Client: The target is a bacterial SMI1/KNR4 family protein, possibly just one domain of it: MRNLIQELNDLKSADTLSSDEELNSPQLFPPLSESQVKEAEHELGFQLTDTLRRIFTGVANGGFGPQYGLLGLKGGMRNEDGKDVVGQYLSYRQPDPDDEFWQWPEALLPLGQLGCAMYLCVDCSTPQGPVTWFEPNSRSDIDTPWDDAFIPFADSTEEWLFSWIDGDDLFDRHVNDG

The starting binder is an antibody Fv, numbered sequentially along each chain: VH: EVQLVESGGGLIQPGGSLRLSCVVSGFKRSPFMLSWIRQAPGKGLEWVSVIISSSYKLYADSVKGRFTISRDSSQNTLYLQMNSLRAEDTAVYYCARLNRELDAWGQGTLVTVSS VL: DIQMTQSPSPLSASVGDRVTITCQASQDIRKHLNWYQQKPGKAPKLLIHDATTLQAGVPSRFSGSGSGTDFTFTISSLQPEDIATYYCQQDYLIPLTFGGGTKVEIK

Here is the predicted structure of the unmutated complex.
């Protein structure tokens, strides 16, 4: 049985834990205390999954992972707008006065940065933390609900991050015909 | 050093087809997203297409149904298959890495669509 | 689609002049605005990303400002090697869109 936290720490000890894209992510952010994580959960209004909590307290406060790496909690990795994951979630939870259909799902944490307003998001309302790809270009029409922009990506956070460690490409959704 | 090198441009009649290639090298990892951008002579820049994965590709409305972007990641080569070419497709075609920004560009390859 | 409106086009200035180019987005794009320089016969080169951040190796006379819908690119003291066309571009959403360009010429 694989242990995700151990494998991430093995990469960290070998000085090979980083994001896939090196730009703007030269080093990891220090792990957090349990009280710092609880502070973030208070601001979010929900608890992180056990996997995410163990990552933030036992591995790093963002700065590693697929593509541009995971956003951190306070003091950790931030996106191009200067927001950590809490800030980005709370920003998305705000109503958009120009789009009556904008409604970011509760407890869906926009954690993995893909660029061009795309995120790999962890659903913290389910213990295994299923992963959803937020892809705004998948929206059917500008005057419709956003449901199509949320594409199922992985059944759990651990599946997602193990696939990344293994070098698998979860973005290829084609069934192998041959 | 990072390099993107386009090829395959030339003179073609309206209704014809061309396949552009872009060989990428010098990146530590295969780039996540690669894009085609074009520039008609004396005109501005226009985004054409991006490939995110073999199953997820996006196109400008002006080329949908006529152009197909594809990639051979084992050879680090990006392609643009252009069918049903029109005079307004005449442009220098650039490939570029989309790393949030278009931060690395090739030199371009000229496509001229003219009788 | 997000429309990008760029002005002026063209622009003539003397060496040493302060040059200002503006770019307006048709909707709020936060700070997801980039500036490119294209010299004649060459590919575009990224100068500024995220509205204000200079790329490594870009001279400090270049700067950018703005957020939301209104953005400004400035050359504090125009040099002869700055003859080029400058483009703004948004990367907030796909399709990526560019301003119409500003050709900067020396008087």
């Amino acid at each position: 049985m694989r242990n995700l936290i151990q494998e991430l720490n093995d990469l960290k000890s070998a000085d090979t834990l980083s994001s896939d894209e090196e730009l703007n992510s030269p080093q990891l952010f220090p792990p957090l205390s349990e009280s710092q994580v609880k502070e973030a959960e208070h601001e979010l209004g929900f608890q992180l999954t056990d996997t995410l909590r163990r990552i933030f307290t036992g591995v790093a406060n963002g700065g590693f992972g697929p593509q541009y790496g995971l956003l951190g909690l306070k003091g950790g990795m931030r996106n191009e707008d200067g927001k950590d994951v809490v800030g980005q979630y709370l920003s998305y939870r705000q109503p958009d006065p120009d789009d009556e259909f904008w409604q970011w799902p509760e407890a869906l944490l926009p954690l993995g940065q893909l660029g061009c307003a795309m995120y790999l998001c962890v659903d913290c309302s389910t213990p295994q933390g299923p992963v959803t790809w937020f892809e705004p270009n998948s929206r059917s029409d500008i005057d419709t609900p956003w449901d199509d922009a949320f594409i199922p990506f992985a059944d759990s956070t651990e599946e997602w991050l193990f696939s990344w460690i293994d070098g698998d490409d979860l973005f290829d959704r084609h069934v192998n015909d041959g | 050093e990072v390099q993107l090198v386009e090829s395959g441009g030339g003179l073609i009649q309206p209704g014809g087809s061309l396949r552009l290639s872009c060989v990428v090298s010098g990146f530590k990892r295969s780039p996540f997203m690669l894009s085609w951008i074009r520039q008609a002579p004396g005109k501005g820049l226009e985004w054409v297409s991006v490939i995110i994965s073999s199953s997820y590709k996006l196109y400008a409305d002006s080329v949908k149904g006529r152009f197909t972007i594809s990639r051979d990641s084992s050879q680090n080569t990006l392609y643009l298959q252009m069918n049903s070419l029109r005079a307004e497709d005449t442009a220098v075609y650039y490939c570029a890495r989309l790393n949030r920004e278009l931060d690395a560009w090739g030199q371009g390859t000229l496509v001229t669509v003219s009788s | 689609d997000i429309q990008m409106t760029q002005s002026p086009s063209p622009l003539s200035a003397s060496v040493g002049d302060r040059v200002t180019i503006t770019c307006q987005a048709s909707q709020d794009i936060r700070k997801h605005l980039n500036w490119y320089q294209q010299k004649p016969g060459k590919a575009p080169k990224l100068l500024i990303h995220d509205a204000t951040t200079l790329q490594a190796g870009v001279p400090s006379r270049f700067s950018g400002s703005g957020s939301g819908t209104d953005f400004t690119f400035t050359i504090s003291s125009l040099q002869p090697e700055d003859i080029a066309t400058y483009y703004c571009q948004q990367d907030y959403l796909i399709p990526l869109t560019f301003g119409g360009g500003t050709k900067v010429e020396i008087k």

What does the site look like?

Consultant: It pairs a hydrophobic patch, including target L114, C116, M118, W133 and F171, with many acidic residues, including target D20, E80, D81, E135 and D172. The heavy chain covers most of it, while the light chain reaches target E80, D81, C116 and P136. All structures and outcomes here are computed, and none has been measured in an experiment.

Client: Heavy R29, in CDR-H1, lies against target D20 and forms a salt bridge with it. Would you keep the R29→L mutant or drop it?

Consultant: Drop it; predicted binding suffers badly, and no reliable bound structure emerges. Leucine cannot pair with a carboxylate, so the salt bridge is probably an important anchor.

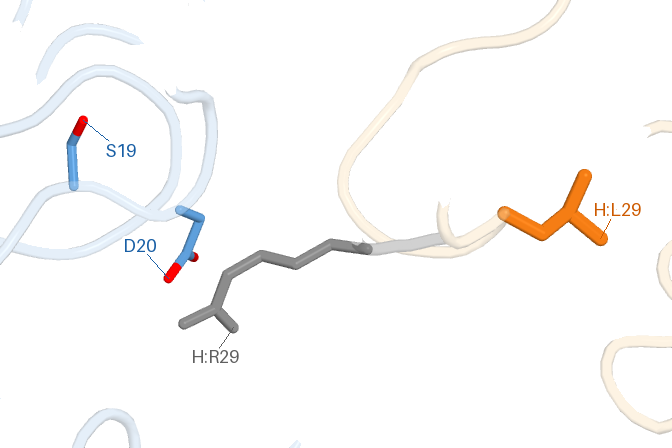
Heavy R29→L, overlaid on the baseline pose near target S19 and D20, with the old side chain gray, the new one orange and target residues blue. Each close-up shows one of several predicted models, with close polar atoms joined by dashes; the description keeps to bonds found in a majority of the models.

Client: Light R30, in CDR-L1, only grazes target D81. If R30→T were adopted, would it be worth keeping?

Consultant: Yes, predicted binding improves, and this becomes the baseline. Threonine hydrogen-bonds to target D81. A compact side chain may fit here better than a long, flexible arginine that makes little use of its charge.

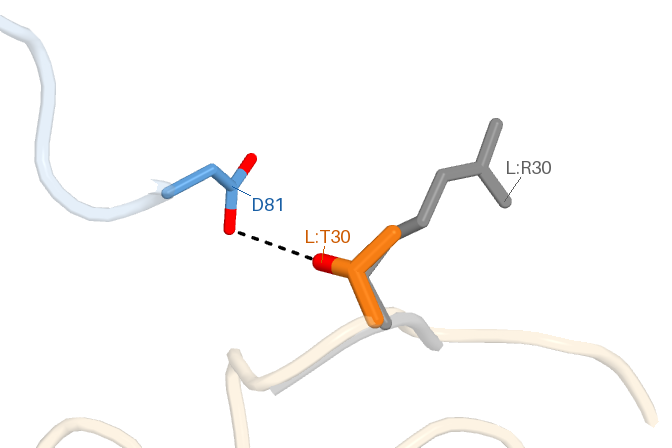
Light R30→T beside target D81.

Client: Heavy L98, in CDR-H3, rests on target C116, and light H32 touches and hydrogen-bonds to target D81. With heavy L98→V and light H32→W, does the mutant bind less well than the baseline?

Consultant: Yes, far less well by prediction, and its placement is uncertain. Valine may fall short of the cysteine, or tryptophan may crowd the aspartate; the pair cannot tell us which.

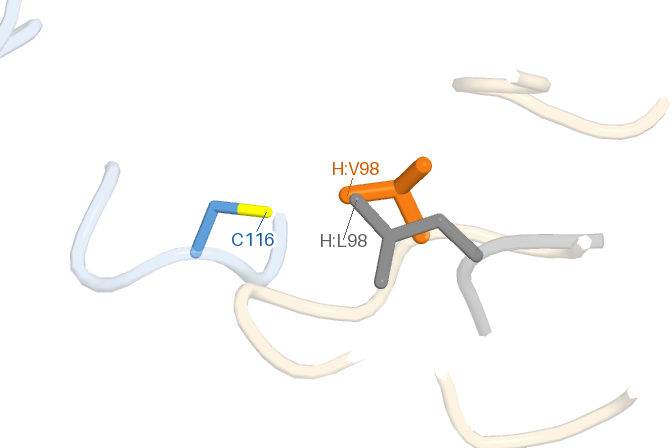
Heavy L98→V near target C116.

Client: Heavy N99, in CDR-H3, hydrogen-bonds to target Y68. Weaker or stronger with N99→L?

Consultant: Much weaker, as modelled. Leucine settles against target E21 and Q67 without the Y68 bond, and light I94 loses touch with target N137. Greasy contact with polar neighbours seems a poor substitute for the hydrogen bond.

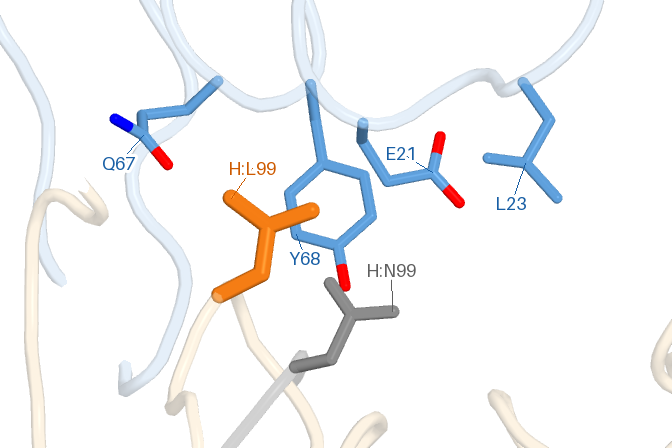
Heavy N99→L among target E21, L23, Q67 and Y68.

Client: Back to heavy L98, on target C116. Will the target be bound less tightly after L98→K?

Consultant: Yes, less tightly, the prediction says. Lysine still reaches target C116, and heavy F32 gains contact with target M118, but the bond from heavy N99 to target Y68 goes, as does light I94's contact with target N137. A charge in this nonpolar spot may unsettle the loop.

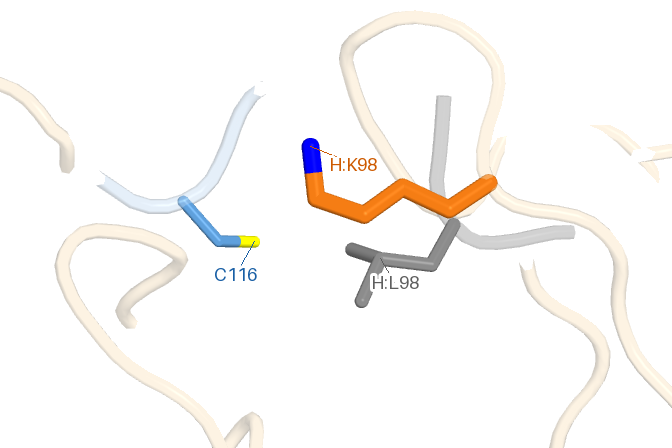
Heavy L98→K beside target C116.

Client: Heavy K28 forms a salt bridge with target E22. Heavy R100 lies against target Y68 and E80, bonding to Y68 through its backbone, to E80 by a salt bridge and to target Q113 by a hydrogen bond. Keep or drop K28→G with R100→G?

Consultant: Drop it; predicted binding falls sharply, with no dependable pose. Two positive charges leave an acidic site, and glycines can loosen both loops. Either edit could be responsible.

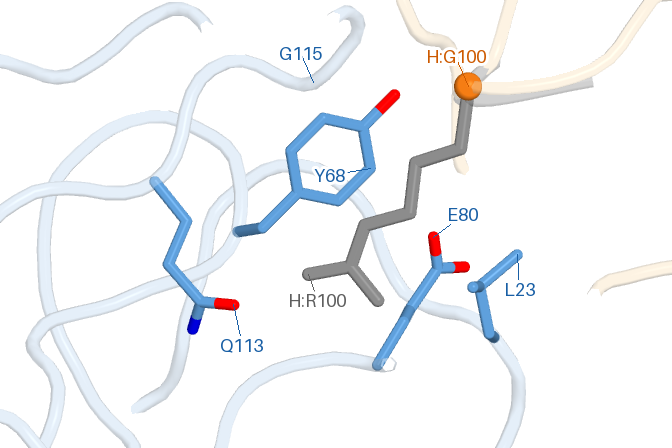
Heavy R100→G, overlaid on the baseline pose near target Y68, E80 and Q113.

Client: Heavy S54, in CDR-H2, hydrogen-bonds to target D172 through both backbone and side chain. Light D50, in CDR-L2, sits against the like-charged target E80. Would heavy S54→F with light D50→R be worth adopting?

Consultant: No, computed binding declines steeply, and the model cannot place the antibody with confidence. Arginine looks complementary to E80, but its length may not fit, or phenylalanine may obstruct D172. The two effects cannot be separated.

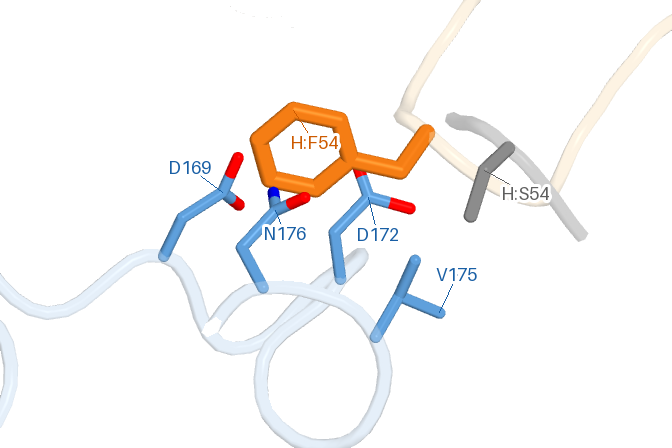
Heavy S54→F, overlaid on the baseline pose near target D169, D172, V175 and N176.

Client: Take light D50 alone, still against target E80. Does the D50→N mutant bind less well?

Consultant: No, it is predicted to bind better and becomes the baseline, alongside light T30. Asparagine keeps the contact and hydrogen-bonds to the backbone of target E80, while heavy Y59 picks up target G178. The amide probably helps by removing repulsion and adding a donor at nearly the same size.

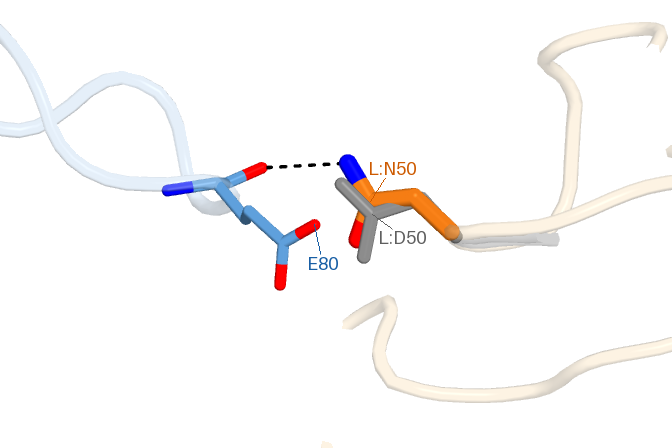
Light D50→N beside target E80.

Client: Heavy P31 brushes target E21. Heavy S55 nestles against target D172 and V175, hydrogen-bonds to the D172 backbone, and makes a backbone-to-backbone bond with target N176. Weaker or stronger with P31→L and S55→T?

Consultant: Far weaker, in the prediction. Leucine only skims target Q67, D169 and F171, and threonine holds no lasting contact. Heavy F32 loses target L114, and heavy S53 loses its bonds to target F171 and D172. Threonine's extra methyl may displace CDR-H2, or losing proline may reshape CDR-H1.

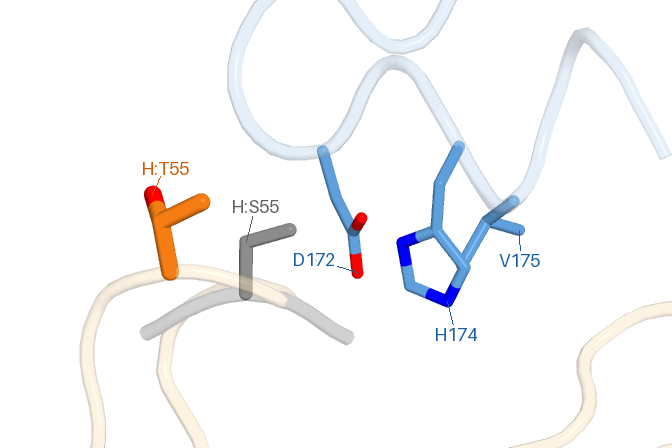
Heavy S55→T near target D172, H174 and V175.

Client: Heavy Y56, in CDR-H2, lies against target W133, E135 and N176 and hydrogen-bonds to target E135 and S138. Is the target bound less tightly after Y56→L?

Consultant: Yes, much less tightly by prediction, with no convincing pose left. Tyrosine offers both a flat ring and a hydroxyl. Leucine has neither, so hydrophobicity alone appears insufficient.

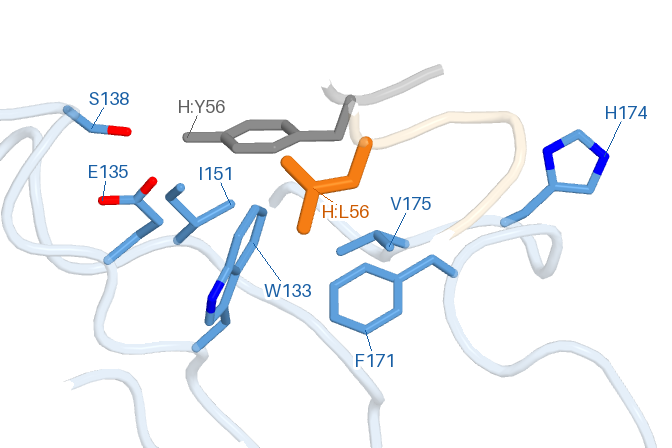
Heavy Y56→L, overlaid on the baseline pose near target W133, E135 and S138.

Client: Heavy S55 again, with its hold on target D172, V175 and N176. Would you keep S55→Q?

Consultant: I would drop it; modelled binding suffers. Glutamine retains only target V175. Light H32 gains contact with target E80, but heavy Y56 and K57 lose target N176, and heavy Y59 loses target G178. Together with the threonine mutant, this suggests that a small residue lets the two backbones meet.

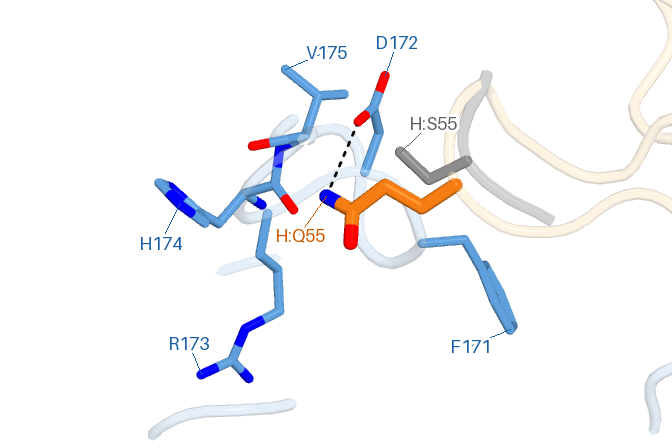
Heavy S55→Q near target D172, H174 and V175.

Client: Light T30 hydrogen-bonds to target D81. Would T30→H be worth keeping?

Consultant: Not especially; predicted binding barely changes, so threonine stays. Histidine rests on target D81 without the bond. New contacts appear from heavy S53 to target D172, heavy Y56 to target I151, and light Y92 to target A117. They may compensate, or that bond may simply be dispensable.

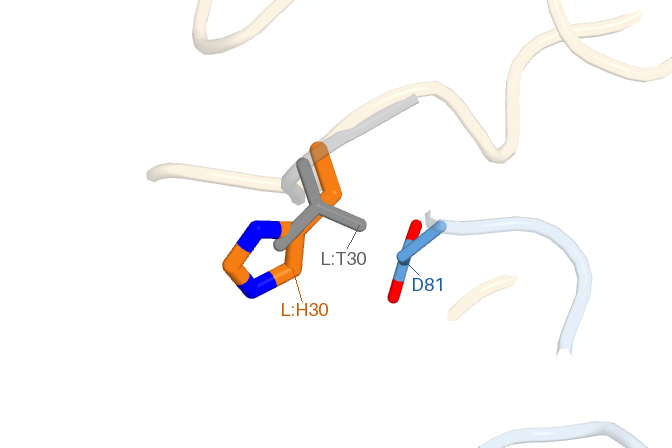
Light T30→H beside target D81.

Client: Heavy N99 now touches target L23 and Y68 and hydrogen-bonds to Y68, while light T30 bonds to target D81. Does heavy N99→K with light T30→S bind less well?

Consultant: Yes, less well, according to the model. Serine keeps the D81 bond. Lysine touches Y68 and bonds to it through its own backbone, but loses L23. Heavy R97 gains a salt bridge with target E21, yet heavy S55 and K57 lose their bonds to target N176, and S55 leaves target V175. I suspect the lysine, since leucine also fares poorly there, but this mutant does not isolate it.

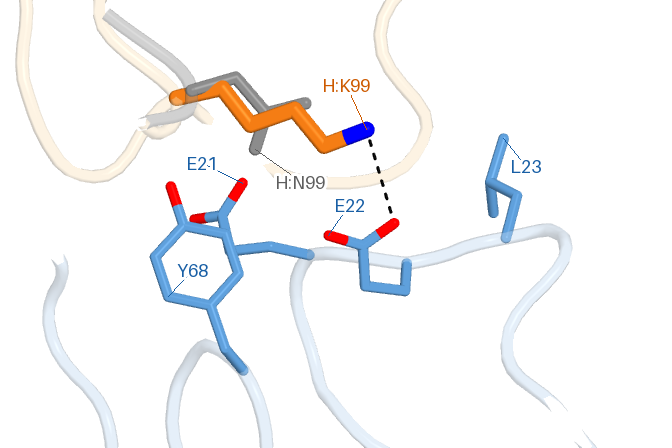
Heavy N99→K among target E21, E22, L23 and Y68.

Client: Heavy S54 has its backbone and side-chain bonds to target D172. Weaker or stronger with S54→E?

Consultant: Neither; predicted binding is about the same, and the baseline stands. The backbone bond survives, and light H32 gains contact with target E80, though heavy S55 loses target D172 and its bond to target N176. The contacts don't explain why these losses and an added negative charge cost so little.

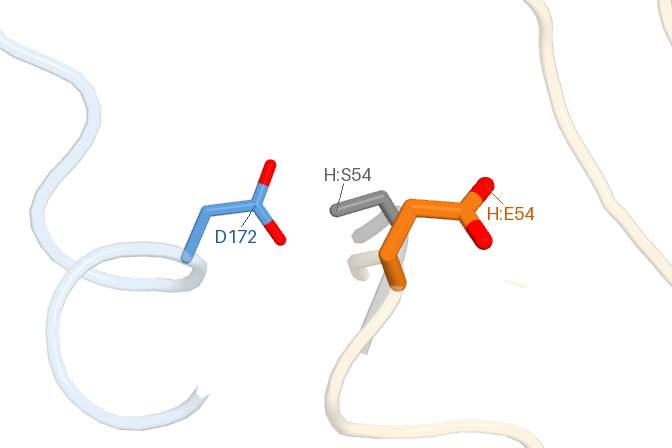
Heavy S54→E beside target D172.

Client: Besides heavy S54 on target D172, there is heavy R100, lying against target Y68 and E80 with a backbone bond to the first and a salt bridge to the second. Is the target bound less tightly after S54→N with R100→K?

Consultant: No, more tightly, as predicted, and both edits enter the baseline. Asparagine hardly meets D172. Lysine keeps both contacts and the Y68 bond, and has a hydrogen bond to target Q113 in place of the salt bridge. Heavy N99 no longer lies against target Y68. The contacts offer no clear reason for the gain, and neither edit can be credited alone.

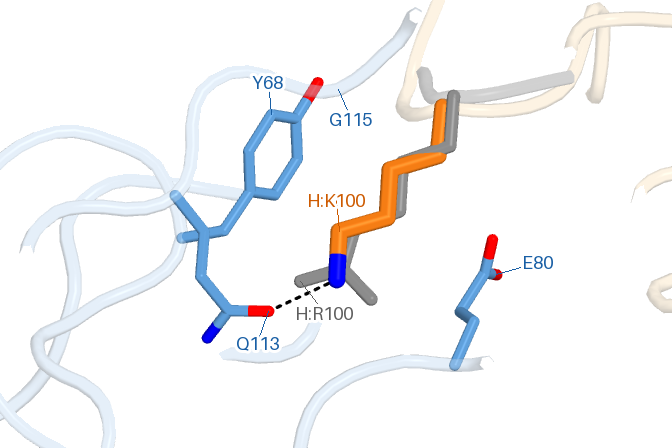
Heavy R100→K among target Y68, E80, Q113 and G115.

Client: Heavy M33, in CDR-H1, rests on target M118, and heavy K100 engages target Y68, E80 and Q113. Keep or drop M33→Y with K100→A?

Consultant: Drop it; predicted binding suffers greatly. Tyrosine touches target M118 and L114 and bonds to the L114 backbone, but alanine retains only its backbone bond to Y68. Heavy S55, Y56 and K57 also lose links to target D172, H174 and N176, respectively. Losing lysine's reach and charge may be costly, or the bulkier tyrosine may shift CDR-H2.

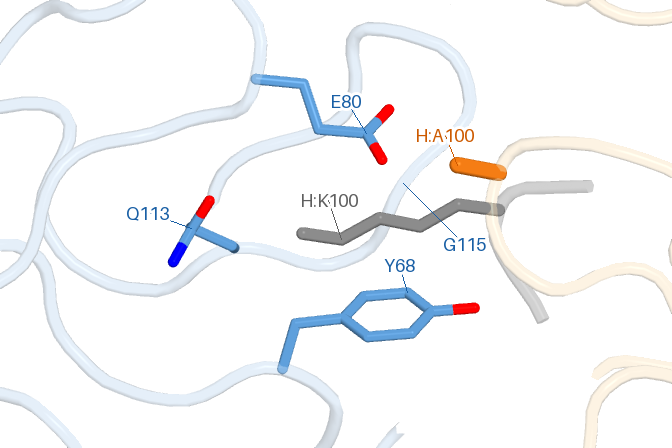
Heavy K100→A near target Y68, E80, Q113 and G115.

Client: Which design comes out best overall?

Consultant: The one carrying light R30→T and D50→N with heavy S54→N and R100→K. It is predicted to bind far better than the start, with a confidently modelled interface: VH: EVQLVESGGGLIQPGGSLRLSCVVSGFKRSPFMLSWIRQAPGKGLEWVSVIISNSYKLYADSVKGRFTISRDSSQNTLYLQMNSLRAEDTAVYYCARLNKELDAWGQGTLVTVSS VL: DIQMTQSPSPLSASVGDRVTITCQASQDITKHLNWYQQKPGKAPKLLIHNATTLQAGVPSRFSGSGSGTDFTFTISSLQPEDIATYYCQQDYLIPLTFGGGTKVEIK

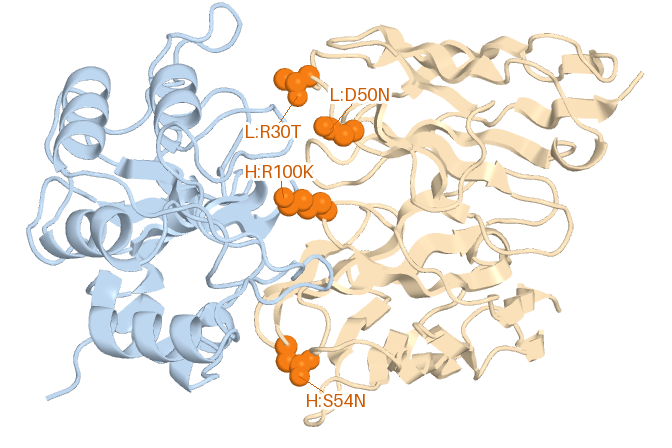
The whole final complex, with the target pale blue, the binder pale orange and side chains that differ from the start as orange spheres.

Client: So what does this target want from a binder?

Consultant: The predictions favor arginine at heavy 29 for target D20, tyrosine at heavy 56 for target W133, E135 and S138, and asparagine at heavy 99 for target Y68. Heavy 55 does best as a small serine against the target's D172 to N176 stretch. Heavy F32, M33 and I52 cover the hydrophobic patch, and leucine is preferred to lysine at heavy 98. A long, positive side chain seems to suit heavy 100, though that evidence comes only from paired edits.

On the light chain, the predictions favor a neutral amide at 50, facing target E80, and threonine or histidine at 30, facing target D81. Heavy 54 accepts several polar residues. Avoid trading polar anchors for leucine, enlarging heavy 55, putting an acid against target E80, or assuming that an acidic target rewards every added positive charge.